# Designing an antibody Fv against an ankyrin repeat protein

The target is an ankyrin repeat domain-containing protein from Nocardiaceae.

Target sequence: MTEPTPSDLTALRARAAGGDQDAIDELVEQGTVDDLRSLAAAGNSDAVDMLVERAGEREDRDELQRLAAGGSQDAADILEELDG

Starting Fv, with heavy (HC) and light (LC) chains each numbered sequentially: VH: QVQLQQSDAELVKPGASVKISCKASGYTFTKHWMHWAKQKPEQGLEWIGYIAIKNGATKYNEKFKGKATLTADKSSSTAYMQLNSLTSEDSAVYFCKRAYLKHWGQGTTLTVSS VL: DIQMTQSPASLSVSVGETVTITCRASENIRYRLAWYQQKQGKSPQLLVYAARILHDGVPSRFSGSGSGTQYSLKINSLQSEDFGSYYCQHRKGSQLTFGGGTRLEIK

The predicted pose of the binder on its target:
């Protein structure tokens, strides 16, 4: 999977803002954390799932706590494993 | 850097018990659960269970209930897996694996031979 | 219980070829899938997490894809150091499930 350039992400964001579902799906897969947060705030459950997995890999307990407070059971489960 | 150092290979007779250790370093031992997995030659990996180090709570794959017992010693930062009533089906490499995702022990080979 | 069916079980290929390994889940697993590489005599090492995200230090010739119940690991331009076994792993809560593995042999 080729990592997108900054201009590639700009094009995806523009298409996603216009409602292009293919662009939204690609942005979930290739976007930044900020892109994922924006999609999650807009109700995209795949973006939430990706944020949870990234936070788990980084052992980012603060982000996992925020995602769990927002309703992610998966974030709560990972946080428990990282709390001992 | 995170390290999980497992005990040496074991050669044991059927019917015996063995206790495999996994000594952790490079992180706060009580801040991560420990998983265990079994790998037989020519067969894949099987999840055995986990132990929540802080409070000792465990969960086992149903296949391994009664076979495996997971414990931990916080003072030595060491997790243990005891295997009971050994048969040749228990001959395998056993791994400890720290939550989440990345860190595995080097494996402990168990050979059960008459 | 979730079943993870990995294919092929083994594969002989030449250096420079492209390989695809698949993992099929018995239910939607929502990107909760990791890929591990295990070289002979070694412990598994993380290649991909969240179905698609390359772990730091993994060469870009590796890529993960898929959604729902079907996921794939692709290796472009196979190198001699890529031989070994590959496993998918799914997590449901704190329970782990592994695929049956794929042994990749260099022809």
């Amino acid at each position: 999977m080729t990592e997108p350039t900054p201009s590639d992400l700009t094009a995806l964001r523009a298409r996603a803002a216009g409602g292009d579902q293919d662009a939204i799906d690609e942005l979930v897969e290739q976007g930044t954390v900020d892109d994922l947060r924006s999609l999650a705030a807009a109700g995209n459950s795949d973006a939430v799932d990706m944020l949870v997995e990234r936070a788990g890999e980084r052992e980012d307990r603060d982000e996992l706590q925020r995602l769990a407070a927002g309703g992610s059971q998966d974030a709560a489960d990972i946080l428990e494993e990282l709390d001992g | 850097q995170v390290q999980l150092q497992q005990s040496d290979a074991e050669l044991v007779k059927p019917g015996a018990s063995v206790k495999i250790s996994c000594k952790a370093s490079g992180y706060t031992f009580t801040k991560h659960w420990m998983h265990w997995a079994k790998q037989k030659p020519e067969q894949g990996l099987e999840w055995i269970g986990y132990i929540a180090i802080k409070n000792g709570a465990t969960k086992y794959n149903e296949k391994f209930k009664g076979k495996a017992t997971l414990t931990a010693d916080k003072s030595s930062s060491t997790a243990y897996m005891q295997l009971n009533s050994l048969t040749s089906e228990d001959s395998a490499v056993y791994f400890c694996k720290r939550a989440y995702l990345k860190h595995w022990g080097q494996g402990t080979t168990l050979t059960v031979s008459s | 219980d979730i079943q993870m069916t990995q294919s092929p079980a083994s594969l002989s290929v030449s250096v420079g070829e492209t390989v695809t390994i698949t993992c099929r889940a018995s239910e939607n697993i929502r990107y909760r899938l990791a890929w591990y590489q295990q070289k002979q005599g070694k412990s598994p090492q993380l290649l991909v997490y969240a179905a698609r995200i390359l772990h730091d230090g993994v060469p870009s010739r590796f890529s993960g894809s898929g959604s729902g119940t079907q996921y794939s690991l692709k290796i472009n331009s196979l190198q001699s150091e890529d031989f070994g076994s590959y496993y998918c792993q799914h997590r449901k809560g704190s329970q782990l499930t592994f695929g049956g593995g794929t042994r990749l042999e260099i022809k």

Every structure and binding effect described here is a computed prediction, not a measurement.

## The CDR2 loops and the target's Met50

What does HC Ala52→Leu/LC Ile53→Val do? It comes out behind in the prediction, so the starting design remains the parent, the best design so far. In CDR-H2, either side chain only grazes the target's Gly84. In CDR-L2, the shorter valine keeps the target's Arg54 but loses Met50, and HC His35 drops its hydrogen bond to the target's Glu81. Either loss may matter.

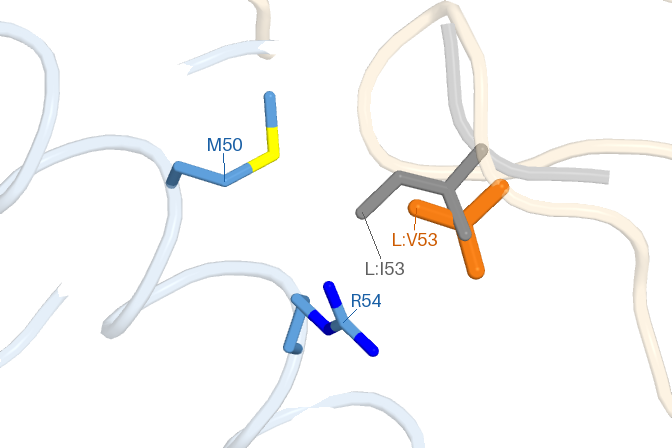
LC Ile53→Val by target Met50 and Arg54, with the old side chain gray, the new one orange and target residues blue. Dashes in these pictures mark polar contacts in a single prediction; the text counts only contacts that most of the models share.

How does LC Ala50→Asp fare in CDR-L2? The prediction puts it far behind. The alanine rests against target Met50 and Glu53, whereas the variant cannot be placed reliably. A carboxylate is probably unwelcome between a hydrophobic side chain and another acid.

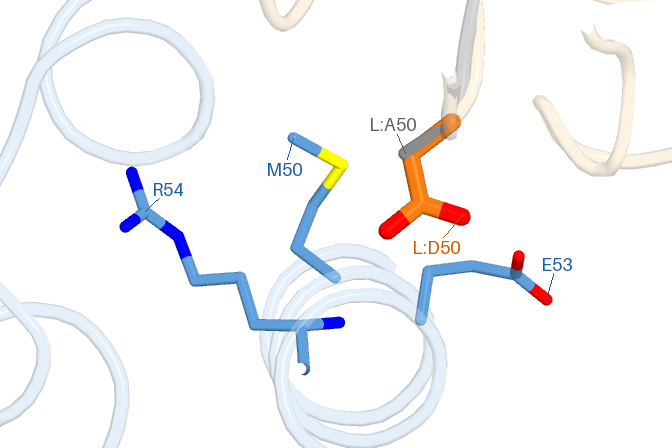
LC Ala50→Asp laid onto the parent's pose, with target Met50, Glu53 and Arg54.

## The CDR3 loops and their neighbors

What comes of HC His35→Tyr/LC Arg91→Lys? The variant is about level in the prediction and is not kept. The CDR-H1 tyrosine preserves the hydrogen bond to target Glu81 and adds packing. In CDR-L3, arginine bridges to target Glu53 and Asp74 and touches Ile78; lysine pairs with Glu81 instead. LC Arg32 picks up a bridge to Glu53, so gains and losses may cancel.

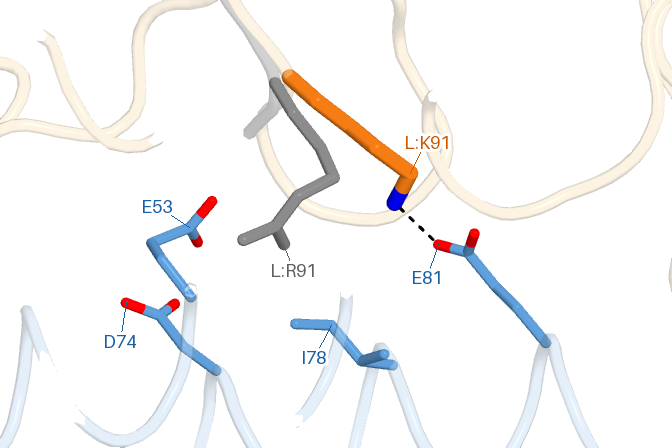
LC Arg91→Lys among target Glu53, Asp74, Ile78 and Glu81.

And HC Ala99→Asn, in CDR-H3? This swap comes out ahead in the prediction and gives the new parent. Alanine leans on target Glu81, while asparagine only brushes Glu59, Glu81 and Leu82. The benefit may be indirect: neighboring HC Tyr100 gains packing and a backbone hydrogen bond with target Glu81, though it gives up its bond to Glu53.

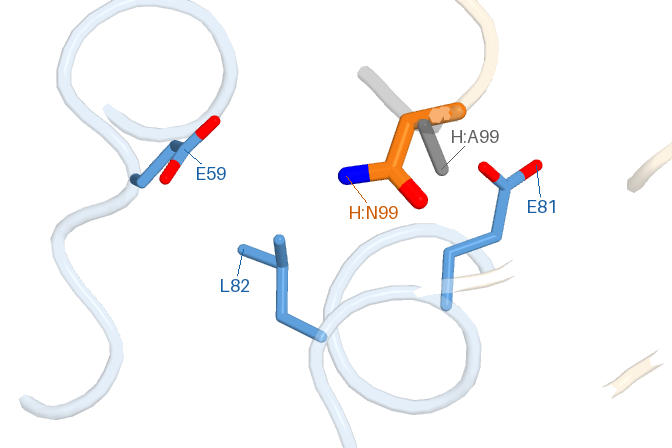
HC Ala99→Asn near target Glu59, Glu81 and Leu82.

What happens with HC Lys102→Ser, further along that loop? It falls behind in the prediction. Lysine holds target Glu57 through a salt bridge and a hydrogen bond to its backbone. Short, neutral serine makes no lasting contact, which probably leaves that acid short of a partner.

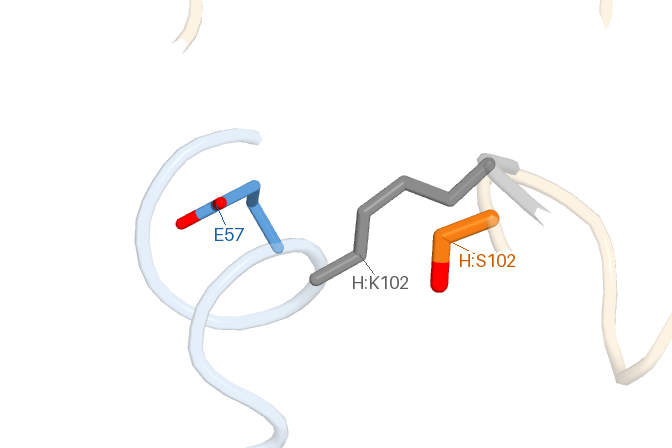
HC Lys102→Ser beside target Glu57.

Where does HC Lys31→Arg/HC Asn99→Phe/LC Arg52→Lys land? Behind the parent, in the prediction. Backbone bonding at HC 31 in CDR-H1 moves from target Arg61 to Asp83 and Gly84, while the CDR-L2 lysine retains the bridge to target Glu29. Phenylalanine spreads over target Gly56, Glu59, Ile78, Glu81 and Leu82, but HC Tyr100 stops packing against Glu81. The contacts single out no cause.

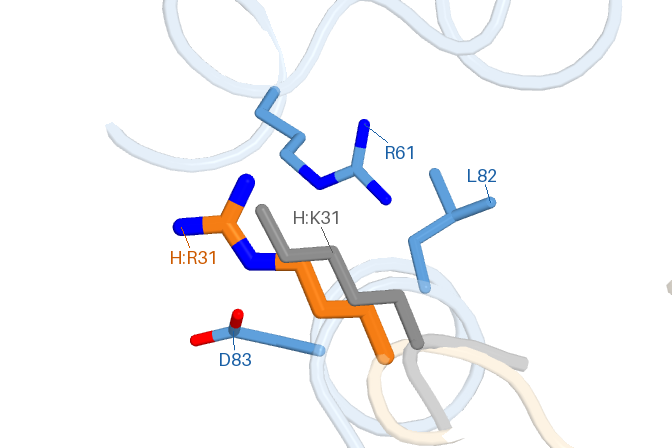
HC Lys31→Arg with target Arg61, Leu82 and Asp83.

What about HC Tyr100→Gly/HC Leu101→Gln/LC Tyr31→Leu? It comes out far behind in the prediction. Glycine abandons tyrosine's hold on target Ile78 and Glu81, and glutamine only skims target Glu57, where leucine rested. In CDR-L1, leucine scarcely reaches the ring's former target partners, Asp46 and Met50. Thinning the packing in several places at once is a likely explanation.

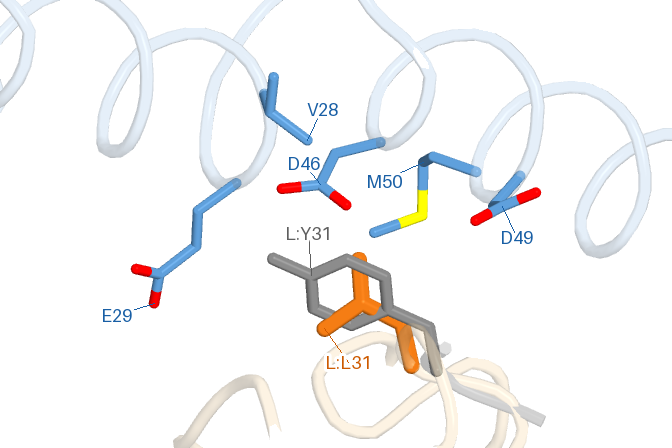
LC Tyr31→Leu facing target Val28, Glu29, Asp46, Asp49 and Met50.

## The light-chain loops and the target's helices

How does LC Arg32→Gln/LC Ile53→Phe compare? The prediction places it ahead, and both swaps carry forward. In CDR-L1, glutamine stays against target Glu53 and replaces the salt bridge to Asp74 with a hydrogen bond. Phenylalanine exchanges isoleucine's contact with target Arg54 for Val33 and Leu36, and LC Tyr31 gains target Val28 and Glu29. A ring plausibly suits that hydrophobic patch, although neither swap is tested alone.

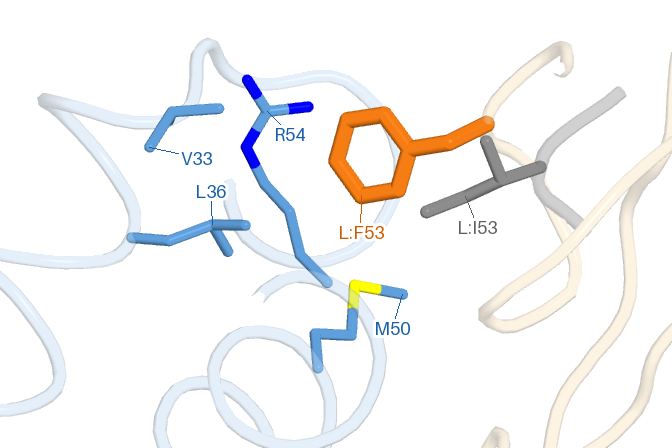
LC Ile53→Phe with target Val33, Leu36, Met50 and Arg54.

What follows from LC Gln32→Arg/LC Phe53→Ile/LC His55→Lys? This variant ends up behind in the prediction. The salt bridge to target Asp74 returns, but isoleucine retreats from target Val33 and Leu36 to Arg54. In CDR-L2, lysine hardly meets target Glu57, to which histidine hydrogen-bonds. The reversals, the lysine or both could be responsible.

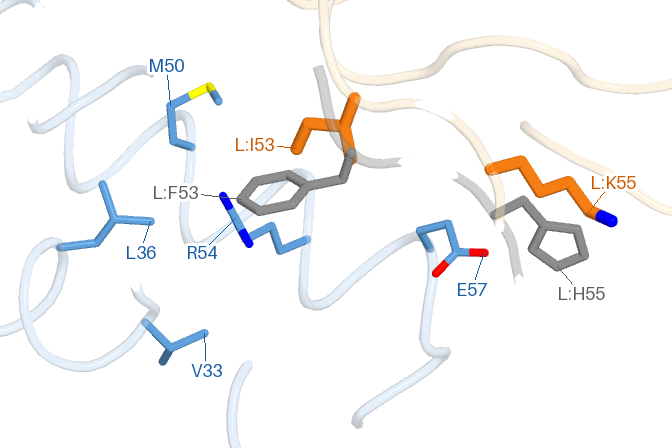
LC Phe53→Ile/LC His55→Lys with target Val33, Leu36, Met50, Arg54 and Glu57.

And HC Leu101→Gly/LC His55→Lys? It too comes out behind in the prediction. Glycine trades leucine's packing against target Glu57 for a backbone hydrogen bond, and the lysine finds no stable partner. Farther off, HC Trp33 loses its packing with target Glu80 and Gly84, suggesting that the disturbance spreads.

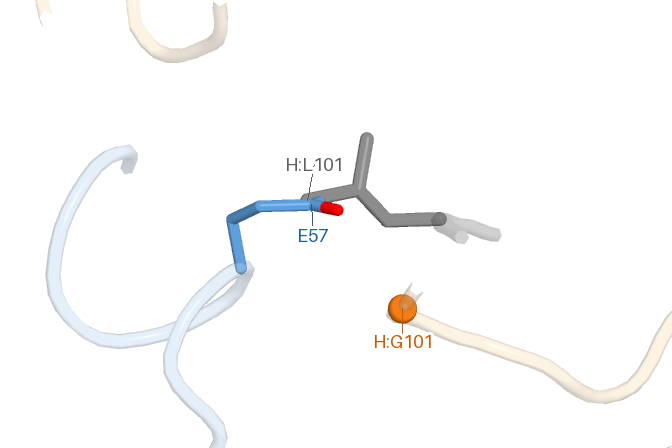
HC Leu101→Gly at target Glu57, with the parent laid onto the new pose.

What is the effect of LC Ser94→Gly in CDR-L3? The prediction leaves it behind the parent. Serine lightly touches target Asp77 and Glu81, and glycine only Asp77. Such faint contacts explain little; added loop flexibility is one possibility.

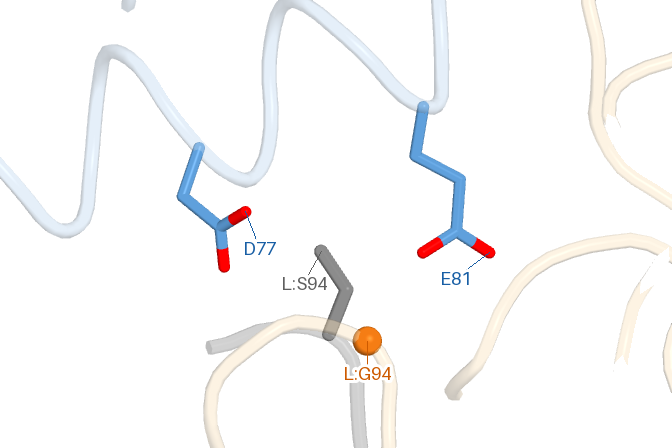
LC Ser94→Gly near target Asp77 and Glu81.

How does HC His32→Met/LC Gln32→Met do? These CDR1 swaps come out behind in the prediction. The HC methionine settles on target Leu82, where histidine has only glancing contacts. The LC methionine lies against target Glu53 and Asp74 but loses the hydrogen bond to the latter. Covering acids with a nonpolar side chain may be the cost.

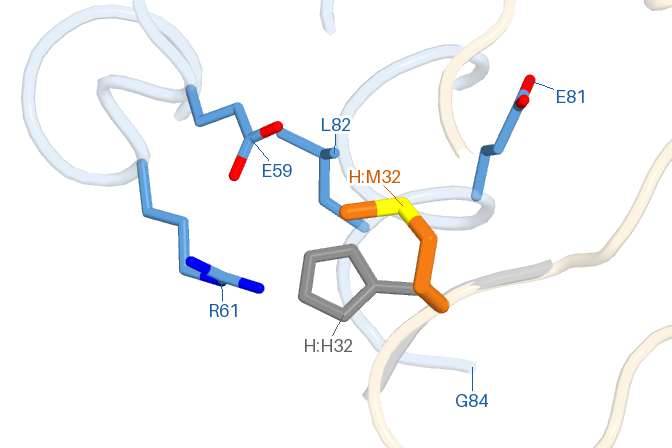
HC His32→Met among target Glu59, Arg61, Glu81, Leu82 and Gly84.

## Around the target's Glu53 and Glu57

What does HC Lys102→Ser do in the current parent? Again it comes out behind in the prediction. The salt bridge, hydrogen bond and packing with target Glu57 disappear, and serine merely grazes Glu59. This strengthens the inference that Glu57 favors a positive partner.

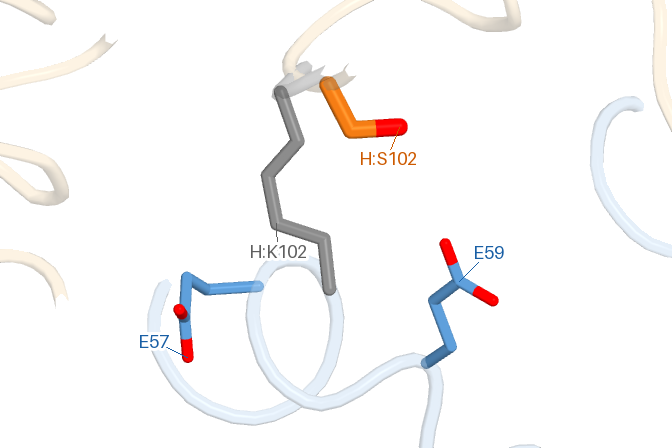
HC Lys102→Ser with target Glu57 and Glu59.

What of HC Tyr100→Arg/HC Lys102→Arg/LC Gly93→Ser? In the prediction it drops far behind. In the parent, the tyrosine engages target Ile78 and Glu81, the lysine holds Glu57, and the CDR-L3 glycine sits near Asp77. The variant yields no trustworthy structure, so the cause is uncertain, but positive charge alone seems insufficient even on this acidic surface.

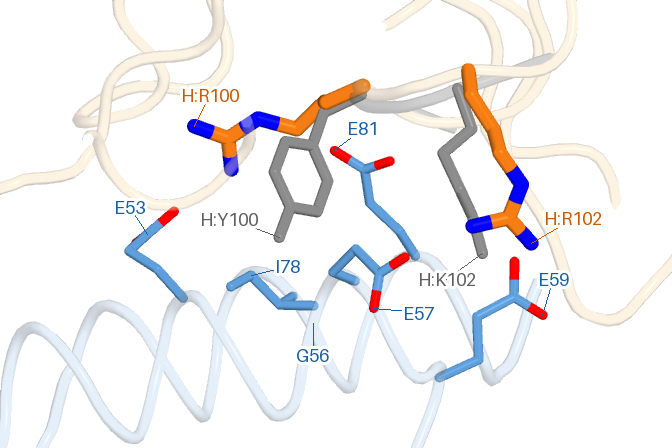
HC Tyr100→Arg/HC Lys102→Arg laid onto the parent's pose, with target Glu53, Gly56, Glu57, Glu59, Ile78 and Glu81.

Where does LC Tyr49→Trp/LC Arg91→Ser stand? Far behind in the prediction, with no dependable placement on the target. The parent's framework tyrosine lies against target Arg54 and Glu57, while its arginine bridges to Glu53 and touches Ile78. Tryptophan may crowd its site, and serine lacks arginine's reach and charge.

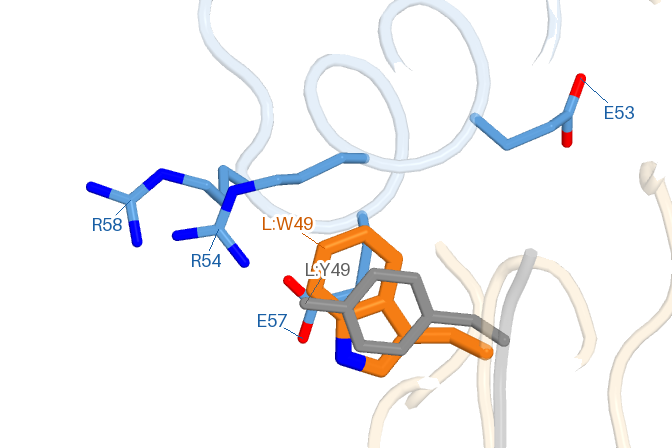
LC Tyr49→Trp laid onto the parent's pose, with target Glu53, Arg54, Glu57 and Arg58.

How does HC Lys102→Ser/LC Tyr31→Arg/LC His55→Lys turn out? It comes out ahead in the prediction and becomes the parent. LC Arg31 forms salt bridges with target Glu29 and Asp46, where tyrosine packed, and keeps Met50. The serine again releases target Glu57, but now LC Lys55 bridges to it in place of histidine's hydrogen bond. That handover between chains may explain why the serine is tolerated. The same lysine made no such bridge in variants retaining HC Lys102, and no single swap can be credited here.

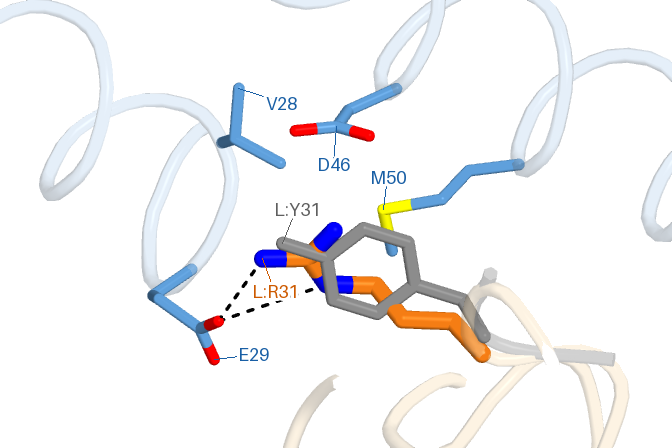
LC Tyr31→Arg with target Val28, Glu29, Asp46 and Met50.

What results from LC Arg31→Tyr/LC Phe53→Leu/LC Arg91→Pro? The prediction sets it far behind, and its placement is too uncertain to read. The swaps remove the charges paired with target Glu29, Asp46 and Glu81, along with the ring against Leu36 and Met50. Proline might also distort CDR-L3.

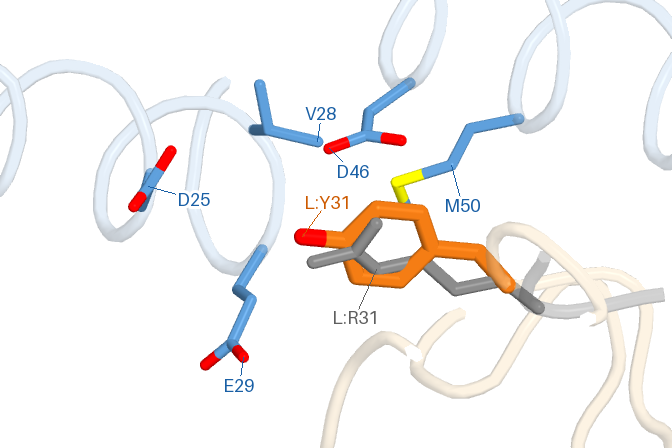
LC Arg31→Tyr with target Asp25, Val28, Glu29, Asp46 and Met50.

And HC Thr30→Ile/HC Arg98→Phe/LC Ala50→Met? It comes out far behind in the prediction. Isoleucine loses threonine's faint CDR-H1 contact with target Asp83 and Gly84, and phenylalanine forfeits the CDR-H3 salt bridge to target Glu59. Methionine reaches beyond target Glu53 to Asp49 and Met50, but the antibody shifts, and HC Lys31 and HC Trp33 lose backbone bonds. The extra bulk or the missing bridge could drive that movement.

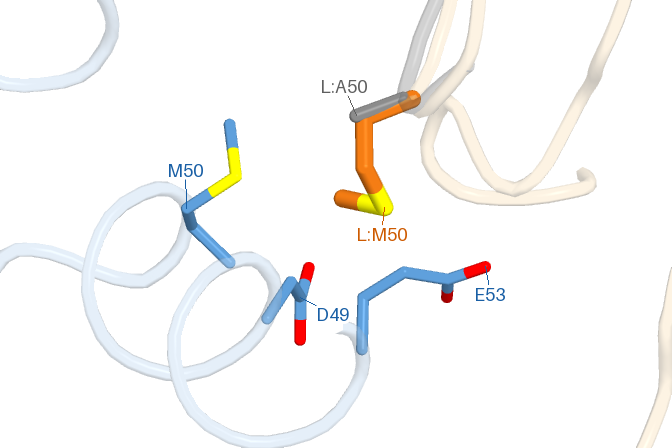
LC Ala50→Met by target Asp49, Met50 and Glu53, with the parent laid onto the new pose.

## The whole interface

The best design carries HC Ala99→Asn/HC Lys102→Ser and LC Tyr31→Arg/LC Arg32→Gln/LC Ile53→Phe/LC His55→Lys. It comes out far ahead of the start in the prediction, with a confidently modelled interface.

Final sequence: VH: QVQLQQSDAELVKPGASVKISCKASGYTFTKHWMHWAKQKPEQGLEWIGYIAIKNGATKYNEKFKGKATLTADKSSSTAYMQLNSLTSEDSAVYFCKRNYLSHWGQGTTLTVSS VL: DIQMTQSPASLSVSVGETVTITCRASENIRRQLAWYQQKQGKSPQLLVYAARFLKDGVPSRFSGSGSGTQYSLKINSLQSEDFGSYYCQHRKGSQLTFGGGTRLEIK

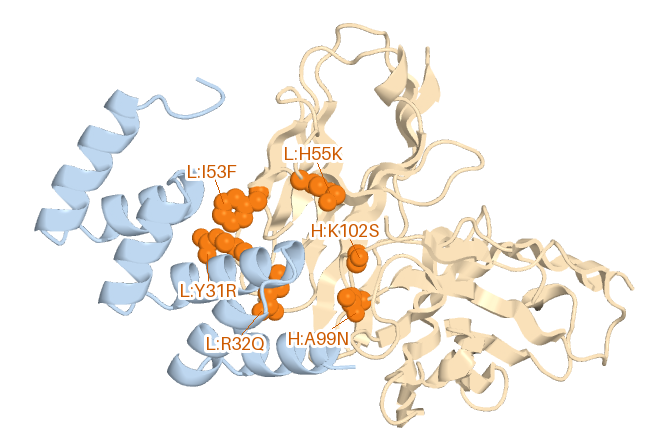
The final complex, with the target pale blue, the binder pale orange and side chains that differ from the start as orange spheres.

What does this target want from a binder? The predictions favor well-placed positive side chains facing its acids: LC Arg30 at Asp49 and Asp74, LC Arg31 at Glu29 and Asp46, LC Arg91 at Glu81, and HC Arg98 at Glu59. They also favor a lysine for target Glu57, supplied from either HC 102 or LC 55.

Aromatic rings provide much of the modelled packing. HC Trp33 and HC Tyr100 cover the target's C-terminal stretch, LC Tyr49 lies along its Glu53, Arg54 and Glu57, and LC Phe53 meets its Leu36 and Met50. The favored design also has small alanine at LC 50, asparagine at HC 99 and a hydrogen-bond donor at LC 32.

The predictions argue against aspartate at LC 50, glycine at LC 94 and leaving target Glu57 without a positive partner. More tentatively, since these swaps come in combination, they disfavor bulk at LC 50, tryptophan at LC 49, and giving up the ring at HC 100, the leucine at HC 101 or the charge at LC 91 or HC 98.